# Side-chain swaps in a nanobody facing a DUF3060 domain

A site built from β-strands and their connecting loops asks a binder to match several kinds of chemistry at once. On the DUF3060 domain-containing protein of Profundicola chukchiensis, valines and tyrosines lie among amides and charged side chains. A binder must cover the nonpolar surface while compensating the polar groups for the water they lose. The binder here was a 113-residue nanobody.

Target sequence: MKKLLLSVSLVGLGVMGFAQDEMKKVEKETVEVVAQPDGSIVIEGDNKEESVSLNGEKLIVKGNNIVVHGAGDASEVIVEGDGCQVVVDSSEKIDIQGSKSYVYYRKGEPETKVSDGSAVQKIDS

Starting nanobody: QVQLVESGGGLVQPGRSLRLSCAASGYDFEKYRMAWYRQAPGKQRELVASILDEEHINYADSVKGRFTISRDNGKNTVYLQMNSLKPEDTAVYYCNVPVLGYWGQGTQVTVSS

Here is the predicted structure of the unmutated complex.
Amino acid sequence: MKKLLLSVSLVGLGVMGFAQDEMKKVEKETVEVVAQPDGSIVIEGDNKEESVSLNGEKLIVKGNNIVVHGAGDASEVIVEGDGCQVVVDSSEKIDIQGSKSYVYYRKGEPETKVSDGSAVQKIDS
Amino acid sequence: QVQLVESGGGLVQPGRSLRLSCAASGYDFEKYRMAWYRQAPGKQRELVASILDEEHINYADSVKGRFTISRDNGKNTVYLQMNSLKPEDTAVYYCNVPVLGYWGQGTQVTVSS
């Protein structure tokens, strides 16, 4: 399987993008966010914070203690790991399999499947 | 409205300790991971420690074994106990709700002989 090299914008941090202005060598950057052949976005590893852009993709969070800033709309959010916190603008489906993991959304009415000790919560803005 | 108010900073000599507090309000505190970040002059803001609960804690390598993060959900407060302070720990320390992107105003820690 070939790993699709995905450049993840860190615009959410507000500093790193501008410091690298005109670098445009996104091919040099290696991120642990992996796009799958079906268009899914997979975040692996532990103890990290990632920002992703979403335009209808399935988002899969496989590690523990991960914070994900999702900008945009997912078709599905799947959280397999424990202690994760994920925000998206919207999602049609949310499946939390891990413990103490939370998915936050701003709009819509997702279908949810949530393990004990985890939660889905609508937030303002 | 979310508010995060840090306190406990100051000027101390190397090898001493400080304890930072962050009083939080305006959201459901217990459900959110809380973090301490720091920023030294001319440097990028960096993660120091984060906590969801006693089983979900993360530390930057540079502070492991010296700093301890904790929280008291009954008081809506997160703490950072900073032991064996070094001049390299000098920075403004910020309390933060990572998933929501809310930040406190910061408290200055200066470690100087």

All structures and binding outcomes here were computed, not measured. Numbering runs sequentially along each chain and follows no antibody scheme.

In the starting model, the nanobody's CDR1 lay against target Q85, Y102 and Y104 and reached target N65 and G83. CDR2 mostly met the target's loops, including K100, while CDR3 covered the target's V67, V86 and V87. Framework residue Y37 hydrogen-bonded to target E49. Each round applied one or more swaps to the parent, meaning the best design so far.

## Round 1: Y32K+N58G

The predicted affinity conferred by Y32K+N58G trailed that of the parent. Y32 in CDR1 had rested against target Y104, and N58 in CDR2 against target N47. The variant could not be placed reliably, so its contacts were unknown. Losing the aromatic ring, the amide or both may have been responsible.

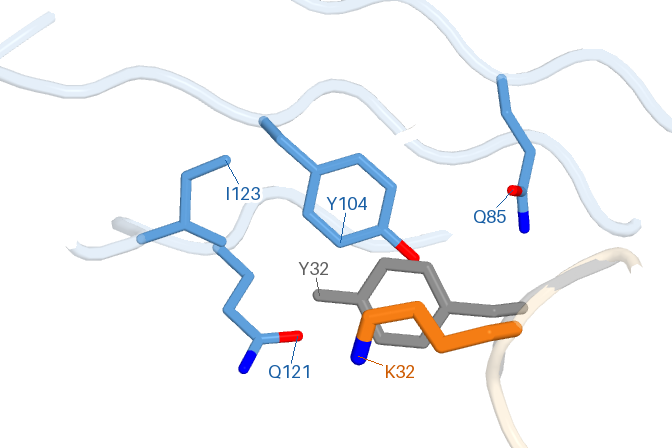
Y32K near target Q85, Y104, Q121 and I123, with the old side chain gray, the new one orange and target residues blue. These views use one predicted model apiece and draw its polar contacts as dashes; the text follows the consensus of the predictions, so the two can differ.

## Round 2: D53G+L100T

D53G+L100T was a probable impairment, and a large one. In the parent, D53 in CDR2 formed a salt bridge with target K100, and the binder's L100 in CDR3 touched target I123. Glycine has no charge and threonine offers less nonpolar surface than leucine, but the pose was uncertain and the two effects could not be separated.

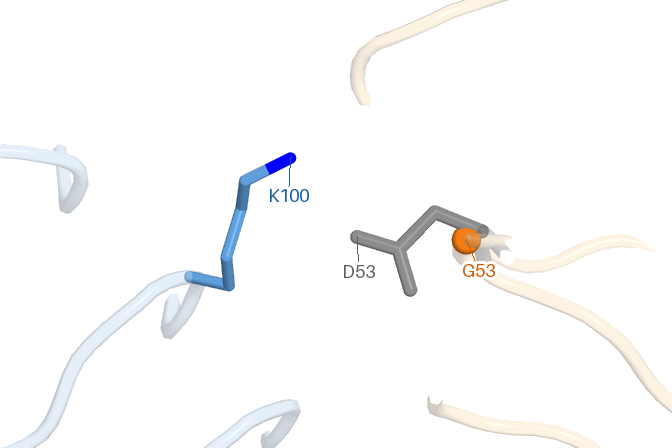
D53G beside target K100, with the variant laid onto the parent's pose.

## Round 3: N58E

For N58E, predicted binding to the target was lower. A longer, negatively charged side chain replaced the neutral amide next to target N47. No dependable pose emerged, though a carboxylate may be costly to shield from water here.

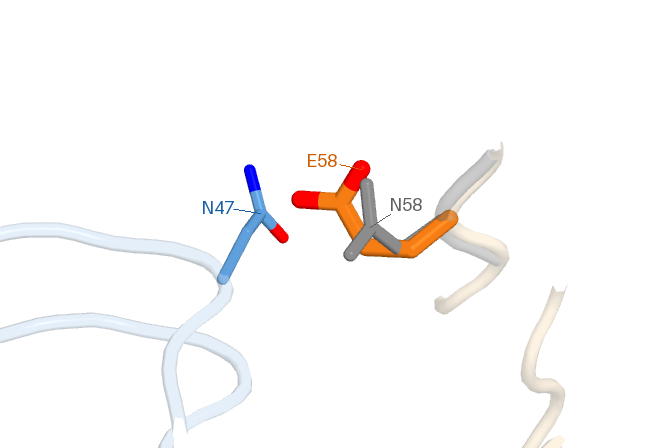
N58E beside target N47, with the variant superimposed on the parent's pose.

## Round 4: N58K+P98S

The N58K+P98S variant's modelled affinity appeared lower than the parent's. Besides placing a charge at position 58, it removed the CDR3 proline that had leaned on target V67 and made a backbone hydrogen bond to target H69. Serine might have loosened that loop, but the new contacts were unresolved and neither swap was tested alone.

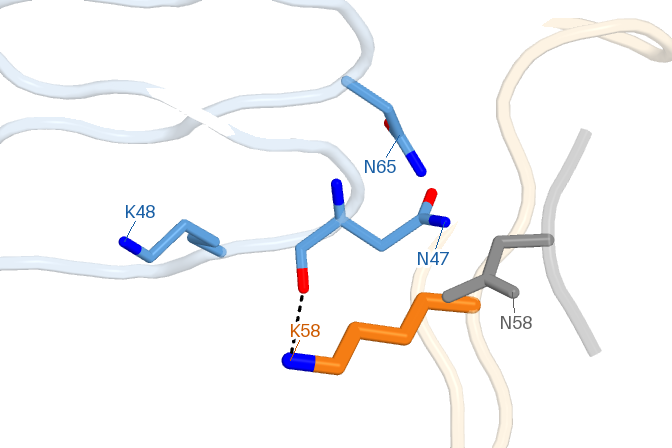
N58K with target N47, K48 and N65.

## Round 5: Y32I

Y32I was predicted to make the nanobody a much looser binder than the parent. The model gave no trustworthy placement for this variant. Isoleucine is nonpolar but branched, so the result suggested that the contact with target Y104 depends on the flat shape, reach or hydroxyl of tyrosine.

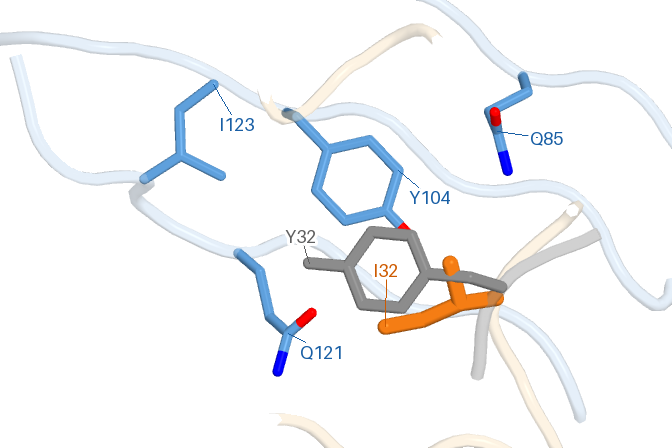
Y32I with target Q85, Y104, Q121 and I123.

## Round 6: R33N

Variant R33N led to a large loss of predicted affinity. R33 in CDR1 had hydrogen-bonded to target N65 and the backbone of target G83, while its own backbone bonded to target Q85. Asparagine is probably too short to span that network, although its position could not be established.

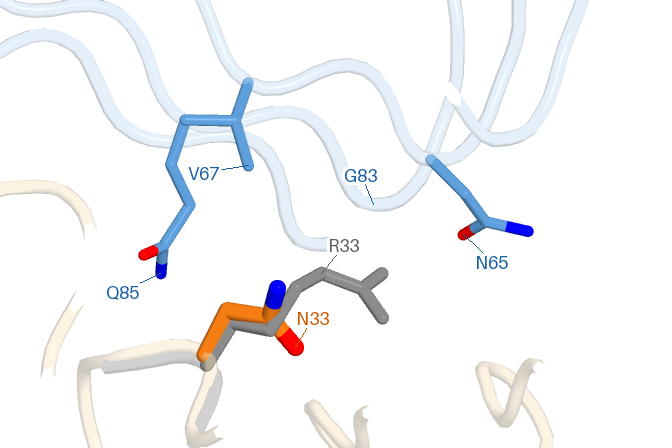
R33N, laid onto the parent's pose, with target N65, V67, G83 and Q85.

## Round 7: D53W

The computed affinity conferred by D53W fell far behind that of the parent. Tryptophan cannot reproduce the salt bridge to target K100. Its bulk may also have crowded the target loop, but the pose was too uncertain to show this.

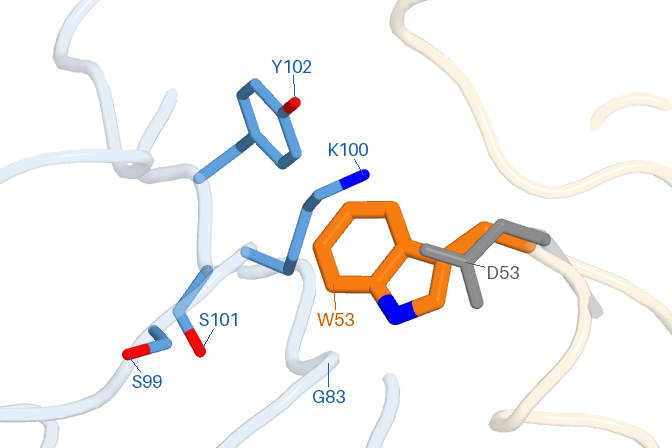
D53W, overlaid on the parent's pose, with target G83, S99, K100, S101 and Y102.

## Round 8: D53N

D53N was a probable impairment of modelled binding. Asparagine keeps nearly the shape of aspartate while dropping its charge, making this a cleaner test of the salt bridge to target K100. Even without a reliable pose, the result suggested that the charge itself contributed.

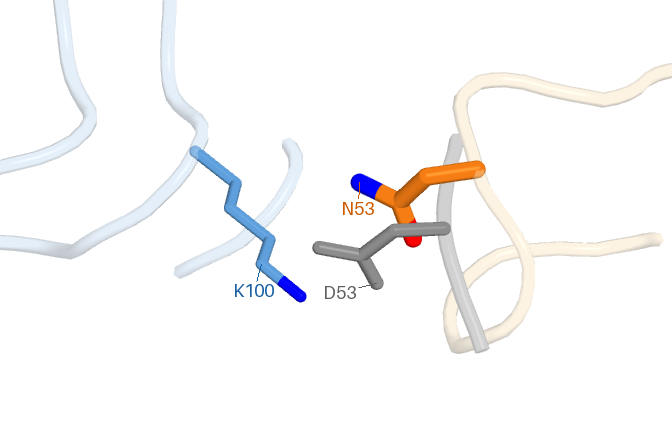
D53N beside target K100.

## Round 9: R33E

For R33E, computed binding was far lower, and the geometry was left unsettled. Arginine donates hydrogen bonds, which suits a backbone carbonyl such as that of target G83, whereas a carboxylate accepts them. Together with R33N, this pointed to a need for a long, positively charged donor.

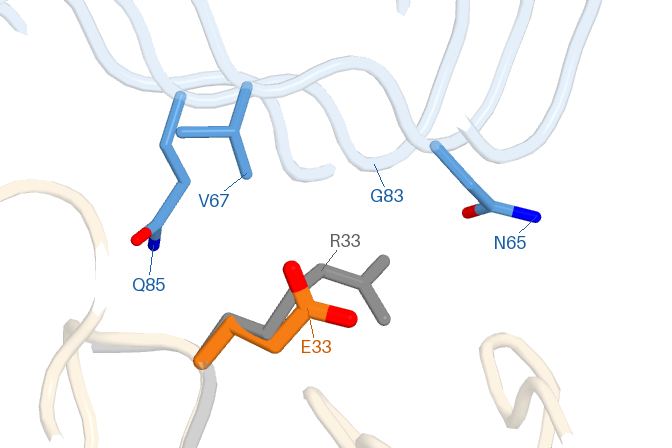
R33E, placed on the parent's pose, with target N65, V67, G83 and Q85.

## Round 10: N58S

The N58S variant's affinity seemed, by prediction, lower than the parent's. Serine is neutral, so added charge could not explain every loss at this position. The shorter side chain may have given up contact with target N47, though no firm pose confirmed it.

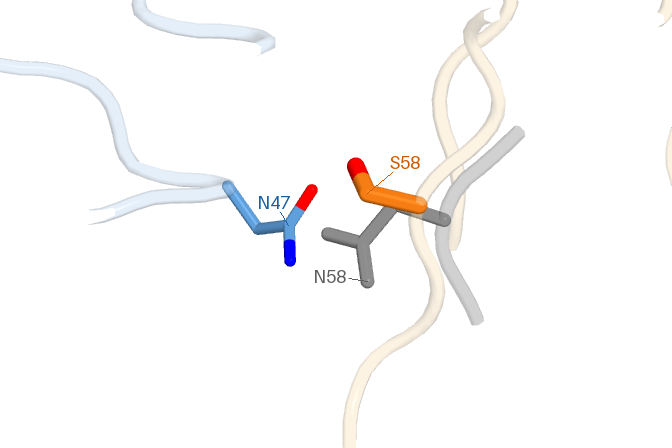
N58S beside target N47.

## Round 11: H56Q

H56Q was expected to make the nanobody a far looser binder. H56 in CDR2 had nestled against target N65, G83 and K100. Glutamine's contacts could not be determined, but a flexible amide may fill that space less well than a flat ring.

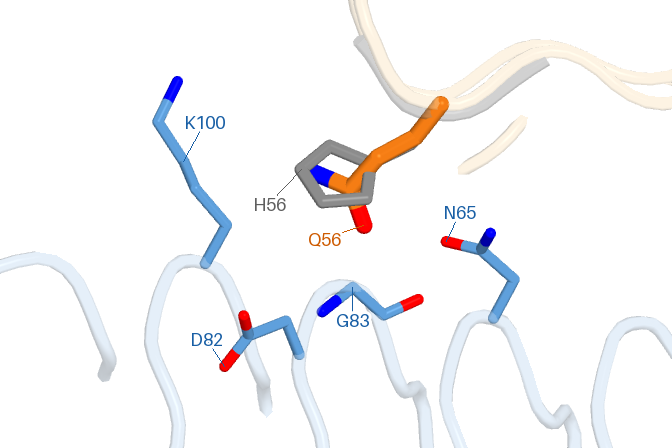
H56Q, laid onto the parent's pose, with target N65, D82, G83 and K100.

## Round 12: H56E

Variant H56E brought a large predicted loss of affinity, again without a credible pose. An acid might have paired with target K100, but target D82 was also nearby and could repel it. Since neutral glutamine also fared badly, loss of the ring was the simpler inference. The starting design remained the parent.

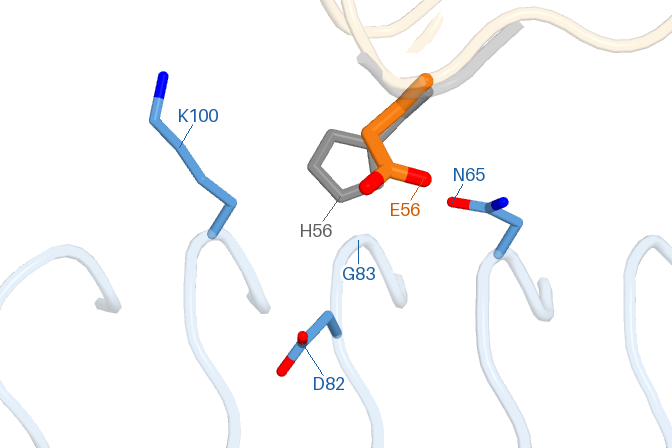
H56E, superimposed on the parent's pose, with target N65, D82, G83 and K100.

## Round 13: L52V

The predicted affinity conferred by L52V trailed the parent's by a wide margin. L52 in CDR2 had touched target G83, K100 and Y102. Valine is shorter and branches closer to the backbone, so it may have fallen short of this surface, though its placement was unreliable.

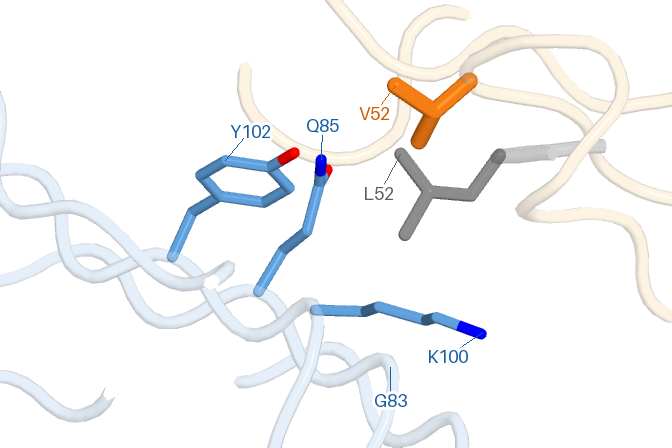
L52V with target G83, Q85, K100 and Y102.

## Round 14: K31H+V99M

K31H+V99M was a probable improvement in computed binding. H31 in CDR1 kept lysine's backbone hydrogen bonds to target Q85 and Y104 and its contact with target Y102. M99 in CDR3 met the same target residues as valine had: Q85, V86, V87 and Y104.

The new contacts arose elsewhere. Y32 gained a hydrogen bond to target Q121, R33 settled against target V67, and N58 bonded to target N65. The longer, more flexible methionine may have let the interface seat better, but neither swap could be credited alone. Both were carried forward.

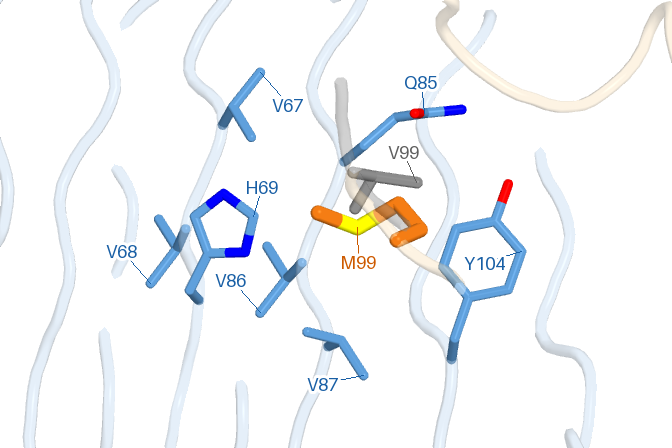
V99M with target V67, V68, H69, Q85, V86, V87 and Y104.

## Round 15: L52F

L52F was predicted to make the nanobody a tighter binder than its new parent. Leucine had contacted target G83 and Y102, whereas phenylalanine lay against target Q85 and Y102. The side chain of R33 now touched and hydrogen-bonded to target Q85. In exchange, H31 and R33 lost their backbone bonds to that residue, and R33 lost its bond to target G83.

Read alongside L52V, this suggested that position 52 rewards a larger nonpolar surface, even when nearby hydrogen bonds must rearrange. F52 was kept.

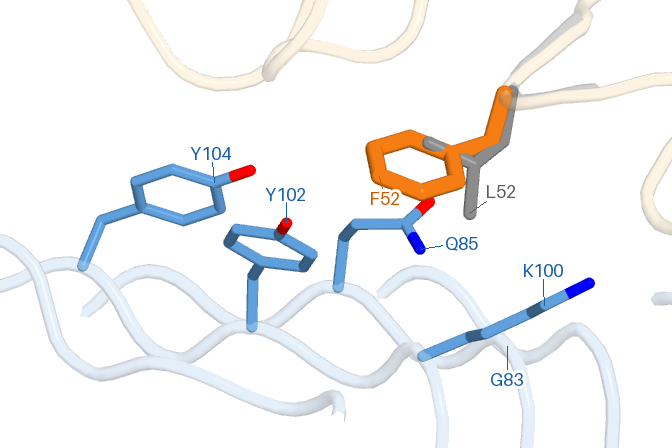
L52F with target G83, Q85, K100, Y102 and Y104.

## Round 16: N58L

Variant N58L yielded a gain in predicted affinity. Asparagine had touched target N47 and hydrogen-bonded to target N65. Leucine gave up that bond but rested against target N47 and K48, and the pose shifted.

Polar residues also have carbon atoms to pack against, which may explain why leucine helped where the smaller or charged replacements had not, although those were tried on an earlier parent. L58 was carried forward.

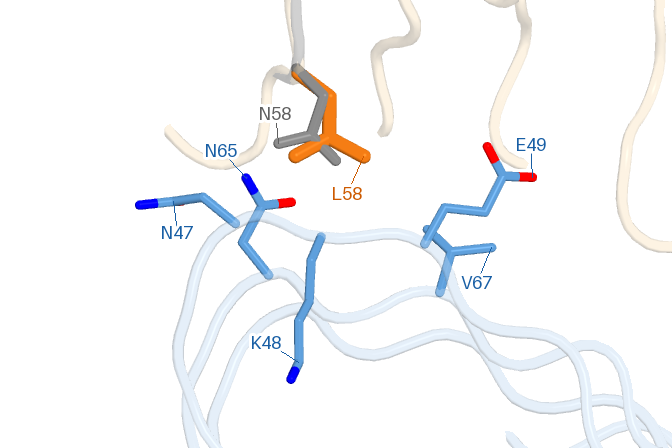
N58L with target N47, K48, E49, N65 and V67.

## Round 17: D28A+I57M

The D28A+I57M variant's predicted affinity seemed about the same as the parent's. Position 28 in CDR1 made no lasting target contact with either side chain. Position 57 in CDR2 bonded to target N65 through its backbone both before and after, which probably explained its tolerance. H31 gained a hydrogen bond to target Q121 without evident benefit, and neither swap was kept.

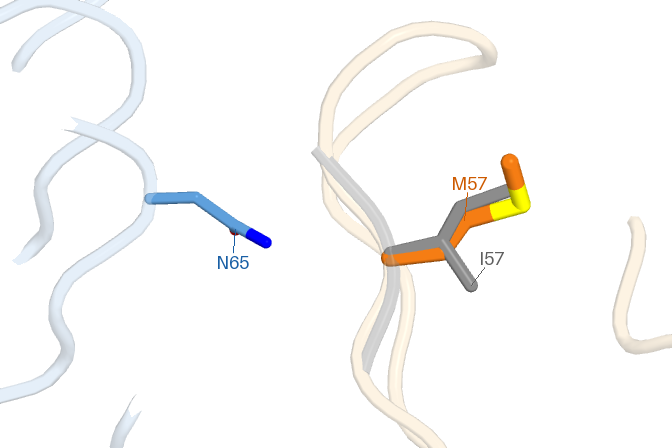
I57M beside target N65, with the parent laid onto the variant's pose.

## Round 18: D53I

Variant D53I produced a large loss of predicted affinity. Isoleucine still touched target K100, but the salt bridge was gone and the pose moved. The binder's E55 also lost its salt bridge to that lysine, and H31 lost contact with target Y102. Nonpolar contact apparently could not replace charge pairing, and D53 was retained.

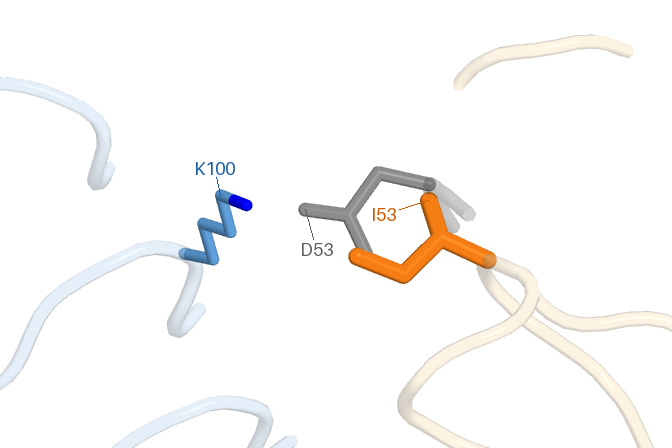
D53I beside target K100.

## The design carrying K31H+L52F+N58L+V99M

The best design combined the swaps from rounds 14, 15 and 16. Its predicted binding was far better than that of the start, and its interface was modelled with confidence.

Final nanobody: QVQLVESGGGLVQPGRSLRLSCAASGYDFEHYRMAWYRQAPGKQRELVASIFDEEHILYADSVKGRFTISRDNGKNTVYLQMNSLKPEDTAVYYCNVPMLGYWGQGTQVTVSS

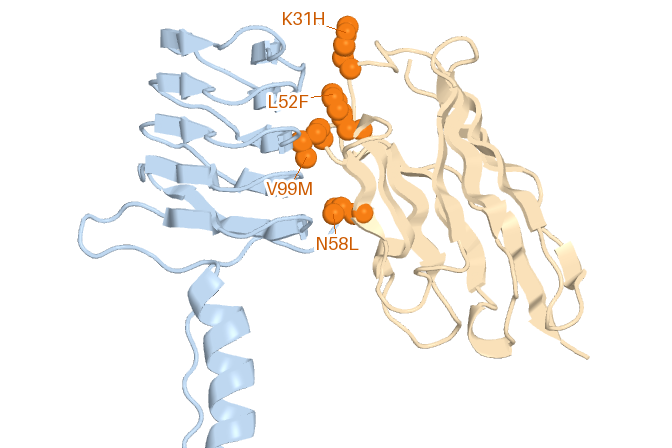
The final complex, with the target pale blue, the binder pale orange and the side chains that differ from the start as orange spheres.

## What this target wants from a binder

The predictions favored generous nonpolar and aromatic side chains over the target's strands. F52 covered target Q85 and Y102, Y32 met target Y104, I123 and Q121, and M99 spanned target H69, Q85, V86, V87 and Y104, although its benefit was seen only together with H31. At position 58, they favored leucine against target N47 and K48.

The polar preferences were specific: an acid at position 53 to pair with target K100, arginine at 33 to reach target N65 and Q85, and histidine at 56 against the target's loops. The binder's Y37, E55 and L100 contacted target E49, K100 and I123 respectively, but their individual contributions were not tested.

The predictions argued against neutralizing position 53, shortening 33 or 52, removing the rings at 32 and 56, and placing small or charged residues at 58. Positions 28 and 57, whose side chains made no steady contact with the target, tolerated the pair of swaps tried there.